The starting design was an antibody Fv modelled against an F-box domain-containing protein from Panagrolaimus. Its heavy and light chains both lay against a surface made mostly of strands, with the third heavy-chain binding loop, CDR-H3, meeting a short target loop. The structures and binding changes described here were all predicted, not measured.

Target: MSNPRTFVRVPLSDFPTDVLKWIKINANPKMLFKLMKCCKYFQDFPEFPFFVVKQFCTIEHWFFETLDGKFLTYKGEQEFEKINKNLWITDILAINGQANIFSSVFPKIAVCEARKLSFSCQKLSFDEFKFLTCSGNVKYLDITKTFINHENGDPVYIDSILKCVPNVEIFKW

Starting design: VH: QVQLLESGAELARPGASVKLSCKASGYTSPFAWMQWVRQRPGQGLEWIGAILLVDGYTRYSQKFKGKATLTADTSSSTASMQLSSLASEDSAVYYCARSFHLLDYWGQGTSVTVSS VL: DIQMTQSPSSLSASLGGKVTITCKANQDIRNQLAWYQHKPGKGPRLLIYYASSLQSGISSRFSGSGSGRDYSFSISNLEPEDAATYYCLQAFSYPRTFGGGTKLEIK

Here is the predicted structure of the unmutated complex.
């Protein structure tokens, strides 16, 4: 039997306690995720607070695709609200199919590194939009029938939106 | 409301290639997959592969690697499947299905007949 | 790859009756299972997703249940239009895999 993931150093069977404590206190979510993928000890890391997904989509069905290619369907907003871990989205975030659900979804998003964002019939604040785009990775943006406003209710103009997505290749509004 | 427009029936000789197309209309999204399934006479459904319309990323059943090649044109919501080196066992009805996750909407099927 | 074992392969039942079809996966698929109806000359039709959730527009005479590796599908109050071949599909991972199918005949 072969191990398909052999490209990373194999750690010692036990880390020194000081090293483990430092990692728990200081590792950012990306470092913890990389450690989890590369080292069996960290695969069972009990304090890893994120559900890391390639995609989260509400079109037709609410579902996630995990990084290891598993698909998990949810029966909509009520089951989604029961998820105890915060989301880390690495490729696709699509909030479509039902109007005005963004406010239920956003509080559960801890990290958004998505390359593809799609919102239909949603309302966002500009701060929320900046949070979702801050990685600089967005190449596809669809905000059709979606309103992005400042907290005071004033509209955000398209040039401000485009500044948030400097690498966008496809933009629909 | 989603409709899938499939290319017509094909008759081919052994060793030839054919290209089937499937165009989605109605609600479309580049985040959709076009998935392909076949059914040989008297047999069940076999999953062939899937292509993501937004960037052309593909997944294949191991059985169909080298047999099937999937491509997509995002601007027209059209996916194509080329079947190469056709043999009699490739005679079947081929379906496309539009999905975000599940195969929700299916075409009516395209018949491919391989005869000498 | 996930293997799906569907039984029975064929089945005959009377109008107004009830039938039950089963699928067993070779690993836990966490309810990511769908049921399809397939009639000759038409594309398959999605009936049940997430093991037990009824697709929009589908009669409540169709139902599904199960978890883990073991799943069931039932049709109650059989009608002539229910004559078809039925397939389970695991949607937990790629490659997607179908069960072998169950041909239902109505007497």
């Amino acid at each position: 039997m072969s191990n398909p993931r052999t490209f990373v150093r194999v750690p010692l069977s036990d880390f020194p306690t000081d090293v483990l404590k430092w990692i728990k206190i200081n590792a950012n979510p990306k470092m913890l995720f990389k450690l989890m993928k590369c080292c069996k000890y960290f695969q069972d890391f009990p304090e890893f607070p994120f559900f890391v997904v390639k995609q989260f989509c509400t079109i037709e069905h609410w579902f996630f695709e995990t990084l290891d290619g598993k698909f998990l369907t949810y029966k909509g907003e009520q089951e989604f609200e029961k998820i105890n871990k915060n989301l880390w989205i690495t490729d696709i975030l699509a909030i479509n199919g039902q109007a005005n659900i963004f406010s239920s979804v956003f509080p559960k998003i801890a990290v958004c590194e998505a390359r593809k964002l799609s919102f239909s019939c949603q309302k966002l604040s500009f701060d929320e939009f900046k949070f979702l785009t801050c990685s600089g990775n967005v190449k596809y943006l669809d905000i059709t029938k979606t309103f992005i406003n400042h907290e005071n209710g004033d509209p955000v103009y398209i040039d401000s939106i485009l500044k948030c997505v400097p690498n966008v290749e496809i933009f629909k509004w | 409301q989603v409709q899938l427009l499939e290319s017509g029936a094909e008759l081919a000789r052994p060793g030839a290639s054919v290209k089937l197309s499937c165009k989605a209309s109605g609600y479309t999204s580049p985040f959709a997959w076009m998935q392909w399934v076949r059914q040989r006479p008297g047999q069940g459904l076999e999953w062939i592969g899937a292509i993501l319309l937004v960037d052309g990323y593909t997944r294949y059943s191991q059985k169909f690697k080298g047999k099937a090649t999937l491509t997509a044109d995002t601007s027209s919501s059209t996916a194509s499947m080329q079947l190469s080196s056709l043999a009699s066992e490739d005679s079947a009805v081929y379906y496309c299905a539009r999905s975000f996750h599940l195969l929700d909407y299916w075409g009516q099927g395209t018949s491919v007949t391989v005869s000498s | 790859d996930i293997q799906m074992t569907q039984s029975p392969s064929s089945l005959s039942a009377s109008l107004g009756g009830k039938v039950t079809i089963t699928c067993k996966a070779n690993q836990d698929i966490r309810n990511q299972l769908a049921w399809y109806q397939h009639k000759p000359g038409k594309g398959p039709r999605l009936l049940i997703y997430y093991a037990s959730s009824l697709q929009s527009g589908i009669s409540s005479r169709f139902s599904g249940s199960g978890s883990g590796r073991d799943y069931s599908f039932s049709i109650s109050n059989l009608e002539p239009e229910d004559a078809a071949t039925y397939y389970c599909l695991q949607a937990f991972s790629y490659p997607r895999t179908f069960g072998g199918g169950t041909k239902l005949e109505i007497k």

Numbering runs sequentially along each chain, not by an antibody scheme, and residues labelled heavy or light belong to the binder. Heavy Phe31 rested among target Ile92, Ala94, Lys116, Ser118 and Tyr140, while heavy Asp55 formed a salt bridge with that lysine. CDR-H3 covered target Ile59, Glu60, His61 and Phe63, and the light chain followed the strand from target Lys70 to Thr73. Each variant was built on the incumbent, the best design so far.

## Variant 1

With light Gln32Glu in place, the binder was predicted to outperform the starting design, and it became the incumbent. This CDR-L1 residue kept its packing against target Phe71, Leu72 and Thr73, along with hydrogen bonds to the threonine's backbone and side chain. Nearby, light Arg96 gained contact with target Phe71, and light Ser93 drew away from target Lys70. Glutamate preserves glutamine's shape but adds a negative charge, which may have suited a strand flanked by lysines, although no new salt bridge appeared.

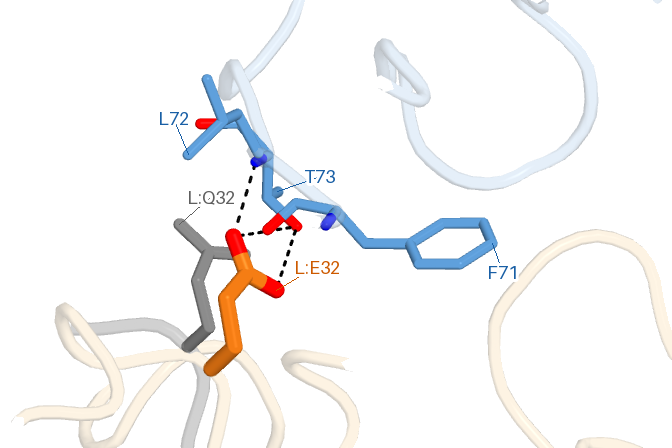
Light Gln32Glu is shown with the old side chain in gray, the new one in orange, and target Phe71, Leu72 and Thr73 in blue. The close-ups each come from a single predicted structure, whose polar contacts are dashed; a bond that most other predictions lack is treated as absent in the text.

## Variant 2

The predicted affinity of the heavy His101Gly + light Ser53Asn + light Ser93Asn variant sank far below the incumbent's. In CDR-H3, glycine gave up nearly all the histidine's packing against target Phe63 and Phe71. In CDR-L2, light Asn53 touched target Lys75 without the serine's hydrogen bond, while light Asn93 in CDR-L3 reached target Lys70. Uncovering two aromatic rings was a plausible cost, but that mutation was not tested alone.

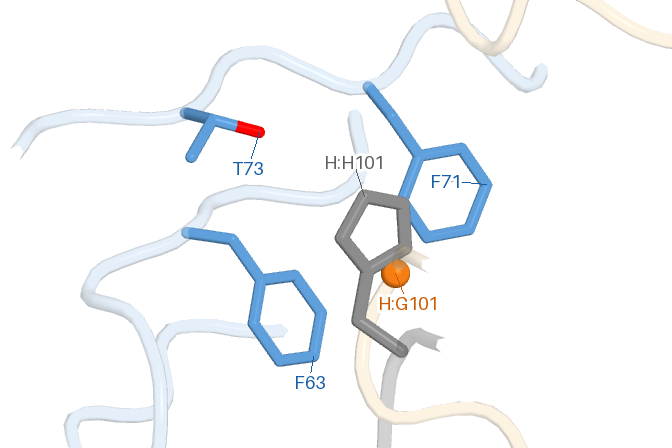
Heavy His101Gly is shown beside target Phe63, Phe71 and Thr73.

## Variant 3

Heavy Phe31Met + Asp55Tyr + Phe100Leu sent computed binding sharply down from the incumbent's. The CDR-H1 methionine retained only target Ile92 and Ala94 from the phenylalanine's broad footprint. The CDR-H2 tyrosine leaned on target Lys116 but could not replace the salt bridge, and heavy Arg59 also lost its bridge to target Glu65. The CDR-H3 leucine kept its predecessor's partners, so lost charge pairing and reduced CDR-H1 packing seemed the likelier causes.

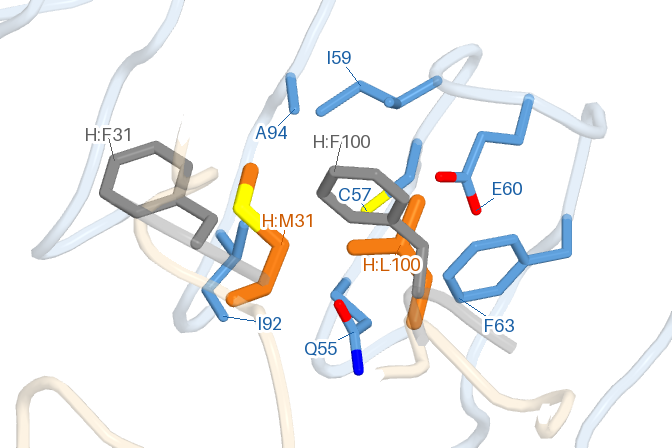
Heavy Phe31Met + Phe100Leu are shown with target residues including Ile59, Glu60, Phe63, Ile92 and Ala94.

## Variant 4

Put simply, light Glu32Ser was predicted to make the binder stick less tightly than the incumbent. Serine hydrogen-bonded to the backbone of target Phe71 but surrendered the glutamate's packing and its bonds to target Thr73. New hydrogen bonds elsewhere, including one from light Tyr50 to that threonine's backbone, did not compensate. The position apparently needed a longer side chain.

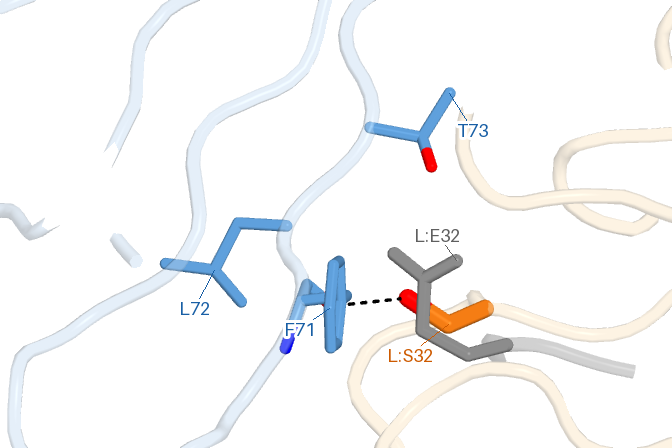
Light Glu32Ser is shown against target Phe71, Leu72 and Thr73.

## Variant 5

The binder with light Tyr49Glu underperformed the incumbent in the prediction. This framework residue still touched target His61 and even added a hydrogen bond to it, while heavy Phe31 lost contact with target Leu117. The contacts did not clearly explain the decline. One possibility was that another acid was unwelcome near the loop carrying target Glu60.

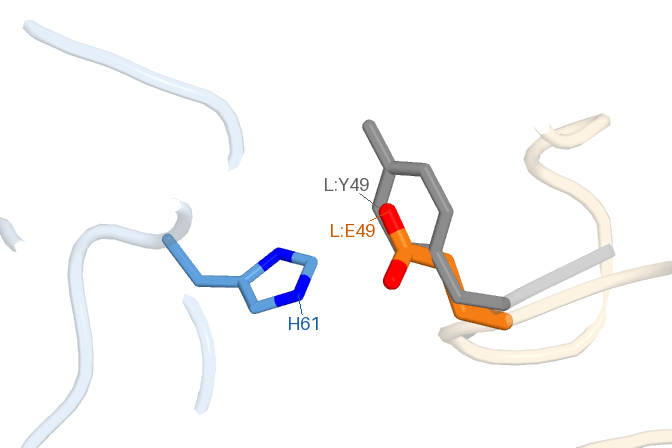
Light Tyr49Glu is shown next to target His61.

## Variant 6

With heavy Leu52Trp + Asp55Tyr + Asp104Ser in place, modelled binding fell short of the incumbent's. The CDR-H2 tryptophan added contact with target Ile92, and the CDR-H3 serine replaced a like-charge encounter with target Glu60 by a hydrogen bond. However, the salt bridge to target Lys116 disappeared, and heavy Val54 lost its packing against target Lys116 and Tyr140. Those CDR-H2 losses may have outweighed the gains.

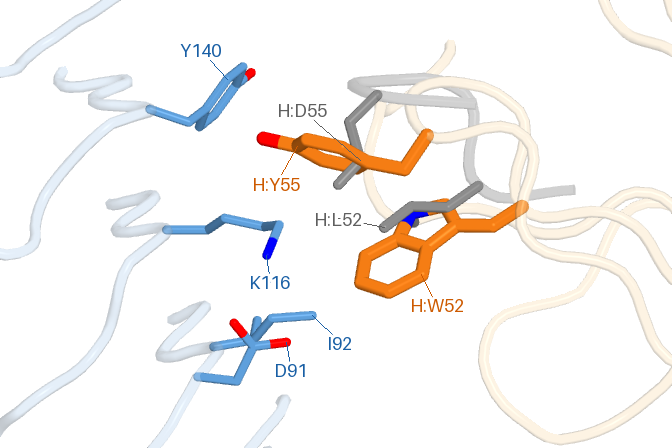
Heavy Leu52Trp + Asp55Tyr are shown with target Asp91, Ile92, Lys116 and Tyr140.

## Variant 7

The expected affinity of the heavy Phe31Tyr + heavy His101Met + light Glu32Gly variant dropped below the incumbent's. The tyrosine kept much of the old packing and hydrogen-bonded to the backbone of target Leu117, and the methionine still covered target Phe63 and Phe71. Glycine, lacking a side chain, made no lasting contact. Given the earlier serine result, shortening light Glu32 was the most plausible liability.

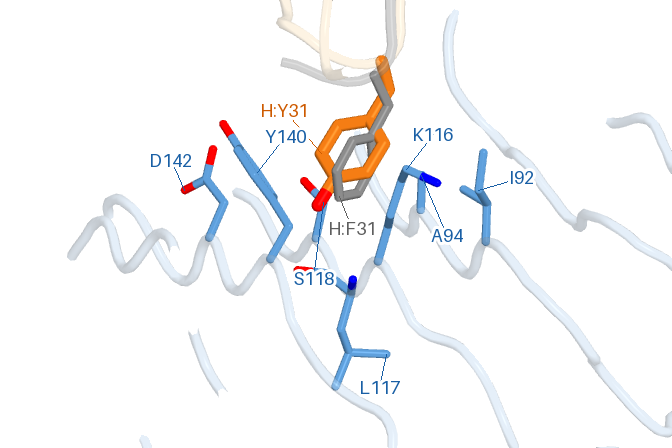
Heavy Phe31Tyr is shown among target residues including Ile92, Lys116, Leu117, Ser118 and Tyr140.

## Variant 8

Heavy Asp55Ala + light Tyr50Phe + light Ser53Arg took predicted binding far below the incumbent's. Alanine removed the salt bridge to target Lys116. In CDR-L2, phenylalanine kept target Thr73 but lost Lys75, while arginine exchanged a hydrogen bond to that lysine for packing and a bridge to target Glu79. Salt bridges did not appear interchangeable, though the loss could not be assigned to one mutation.

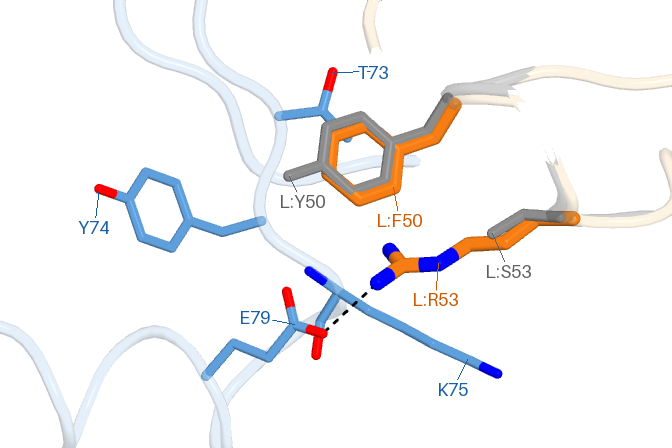
Light Tyr50Phe + Ser53Arg are shown with target Thr73, Tyr74, Lys75 and Glu79.

## Variant 9

Light Ser93Leu + Arg96Tyr made the modelled binder hold on much less tightly than the incumbent. Both lay in CDR-L3, where leucine gained packing against target Lys70 and tyrosine kept the arginine's contact with target Phe71. These contacts offered no explanation, but the binder shifted on the target, suggesting that the pair fitted poorly in the original arrangement.

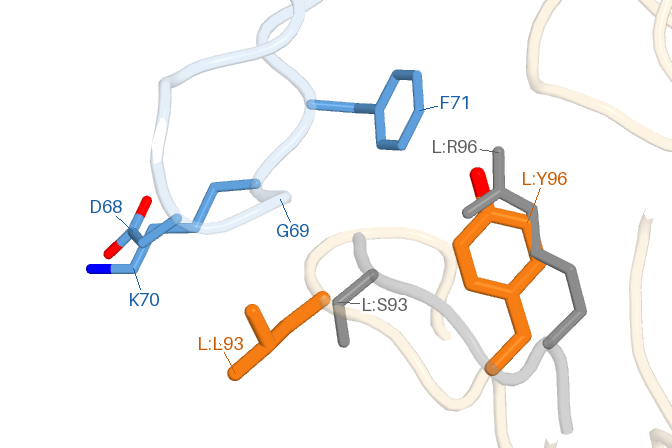
Light Ser93Leu + Arg96Tyr are shown along target Asp68, Gly69, Lys70 and Phe71.

## Variant 10

The binder with heavy Ser29His + heavy Ser99Gly + light Ser93Val was predicted to outbind the incumbent, and all three mutations were carried forward. In CDR-H1, histidine settled against target Ile59, which serine had only grazed, and hydrogen-bonded to target Ser118. Valine packed against target Lys70, and heavy Asp55 added packing against target Lys116. Heavy position 99 in CDR-H3 had no persistent contact before or after. Better reach may have helped, but the contributions were not separated.

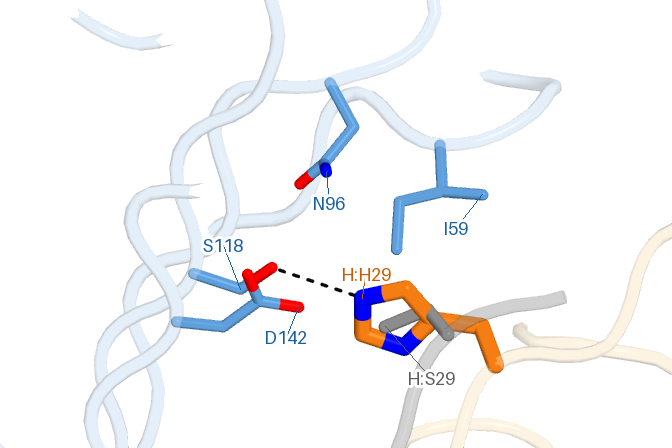
Heavy Ser29His is shown with target Ile59, Asn96, Ser118 and Asp142.

## Variant 11

With heavy Leu52Val + Val54Ile in place, the binder roughly matched the incumbent's predicted binding, and neither mutation was kept. Heavy position 52 remained marginal to the interface. The isoleucine held target Tyr140 while trading Lys116 for Ile170, apparently an even exchange of nonpolar contact.

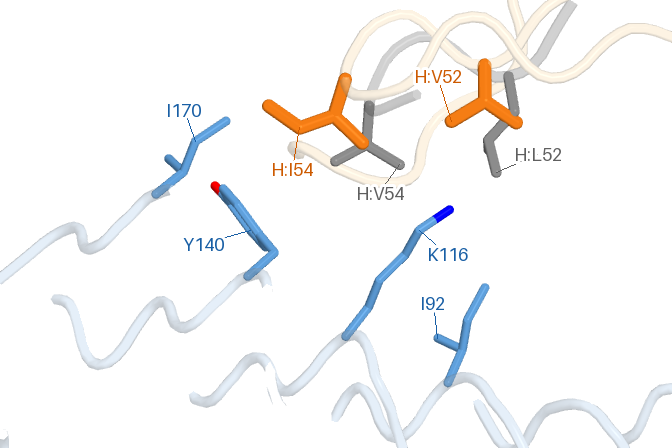
Heavy Leu52Val + Val54Ile are shown near target Ile92, Lys116, Tyr140 and Ile170.

## Variant 12

The light Arg30Lys variant's computed affinity stayed about level, leaving the incumbent in place. Lysine preserved the positive charge in CDR-L1 but only brushed target Leu72, suggesting that the arginine's packing there contributed little.

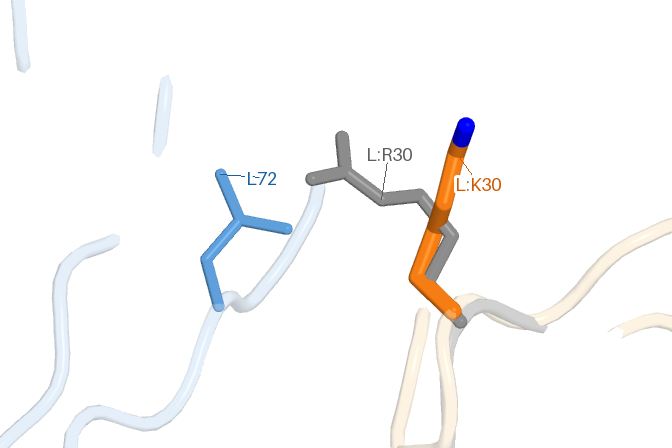
Light Arg30Lys is shown beside target Leu72.

## Variant 13

Heavy Phe31Met + heavy Asp104Tyr + light Tyr49Asn left predicted binding essentially flat against the incumbent and were not retained. This time methionine kept most of the phenylalanine's partners, including target Lys116 and Tyr140. The new tyrosine packed against target Glu60, removing a like-charge pairing but also a hydrogen bond to target His61, which the asparagine scarcely reached. Gains and losses may have cancelled.

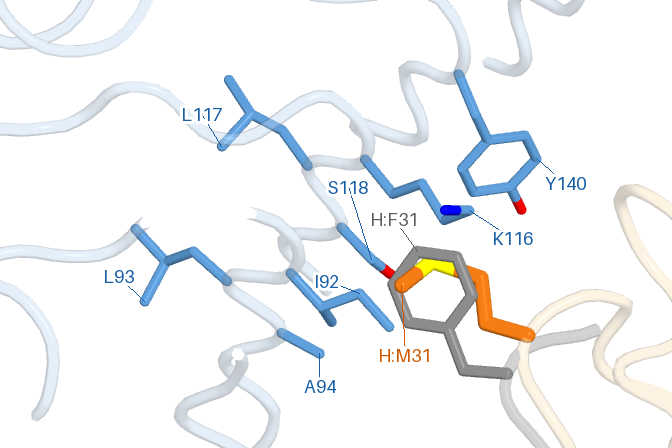
Heavy Phe31Met is shown among target residues including Ile92, Lys116, Ser118 and Tyr140.

## Variant 14

Heavy Pro30Leu + Tyr57Glu were predicted to make the binder stick more tightly than the incumbent, and both were kept. In CDR-H1, leucine met target Ile170, whereas proline had touched target Tyr140, against which heavy Asp55 now packed. In CDR-H2, glutamate gave a previously unengaged position a salt bridge to target Lys54, despite lying near the acidic target Asp91. The hydrophobic contact, the charge pair or both could have supplied the gain.

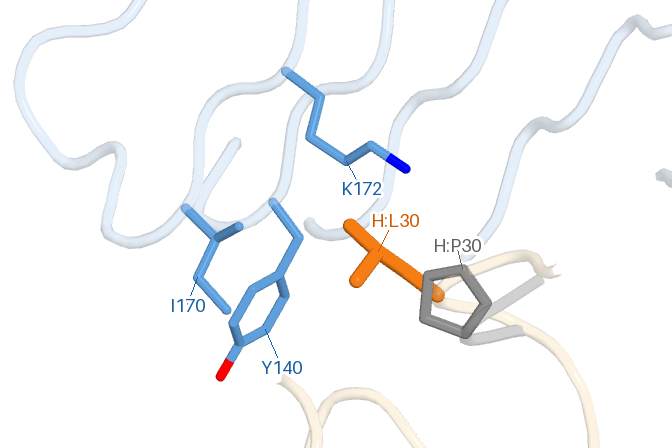
Heavy Pro30Leu is shown with target Tyr140, Ile170 and Lys172.

## The resulting design

Variant 14 was the best overall, with a confidently modelled interface and predicted binding far better than at the start. It carried heavy Ser29His + Pro30Leu + Tyr57Glu + Ser99Gly and light Gln32Glu + Ser93Val.

Final design: VH: QVQLLESGAELARPGASVKLSCKASGYTHLFAWMQWVRQRPGQGLEWIGAILLVDGETRYSQKFKGKATLTADTSSSTASMQLSSLASEDSAVYYCARGFHLLDYWGQGTSVTVSS VL: DIQMTQSPSSLSASLGGKVTITCKANQDIRNELAWYQHKPGKGPRLLIYYASSLQSGISSRFSGSGSGRDYSFSISNLEPEDAATYYCLQAFVYPRTFGGGTKLEIK

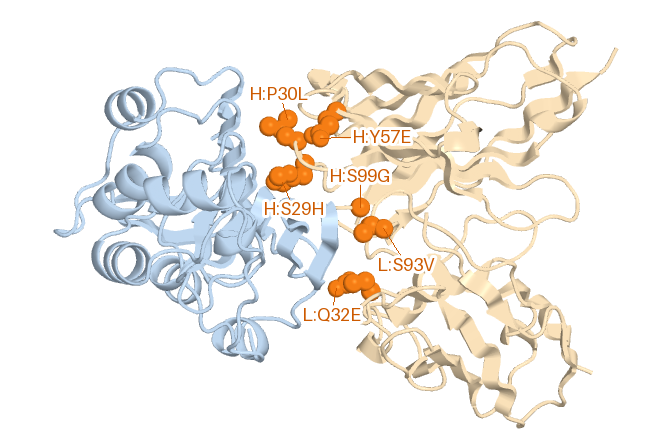
The whole final complex is shown with the target in pale blue, the binder in pale orange, and side chains that differ from the start as orange spheres.

The predictions most clearly favored glutamate at light 32, long enough to lie along target Phe71 to Thr73 and hydrogen-bond there. Evidence from combined mutations favored substantial side chains at heavy 31, against target Ile92 and Tyr140, and at heavy 101, against target Phe63 and Phe71. It also favored acids at heavy 55 and 57, facing target Lys116 and Lys54. Histidine at heavy 29, leucine at heavy 30 and valine at light 93 accompanied gains without being isolated.

The predictions disfavored very small residues at light 32 or heavy 101, glutamate at light 49, and leucine with tyrosine at light 93 and 96. Every variant that replaced heavy Asp55 also fared worse, though each carried other mutations. Overall, they favored adding contacts while preserving the central packing and the salt bridge to target Lys116.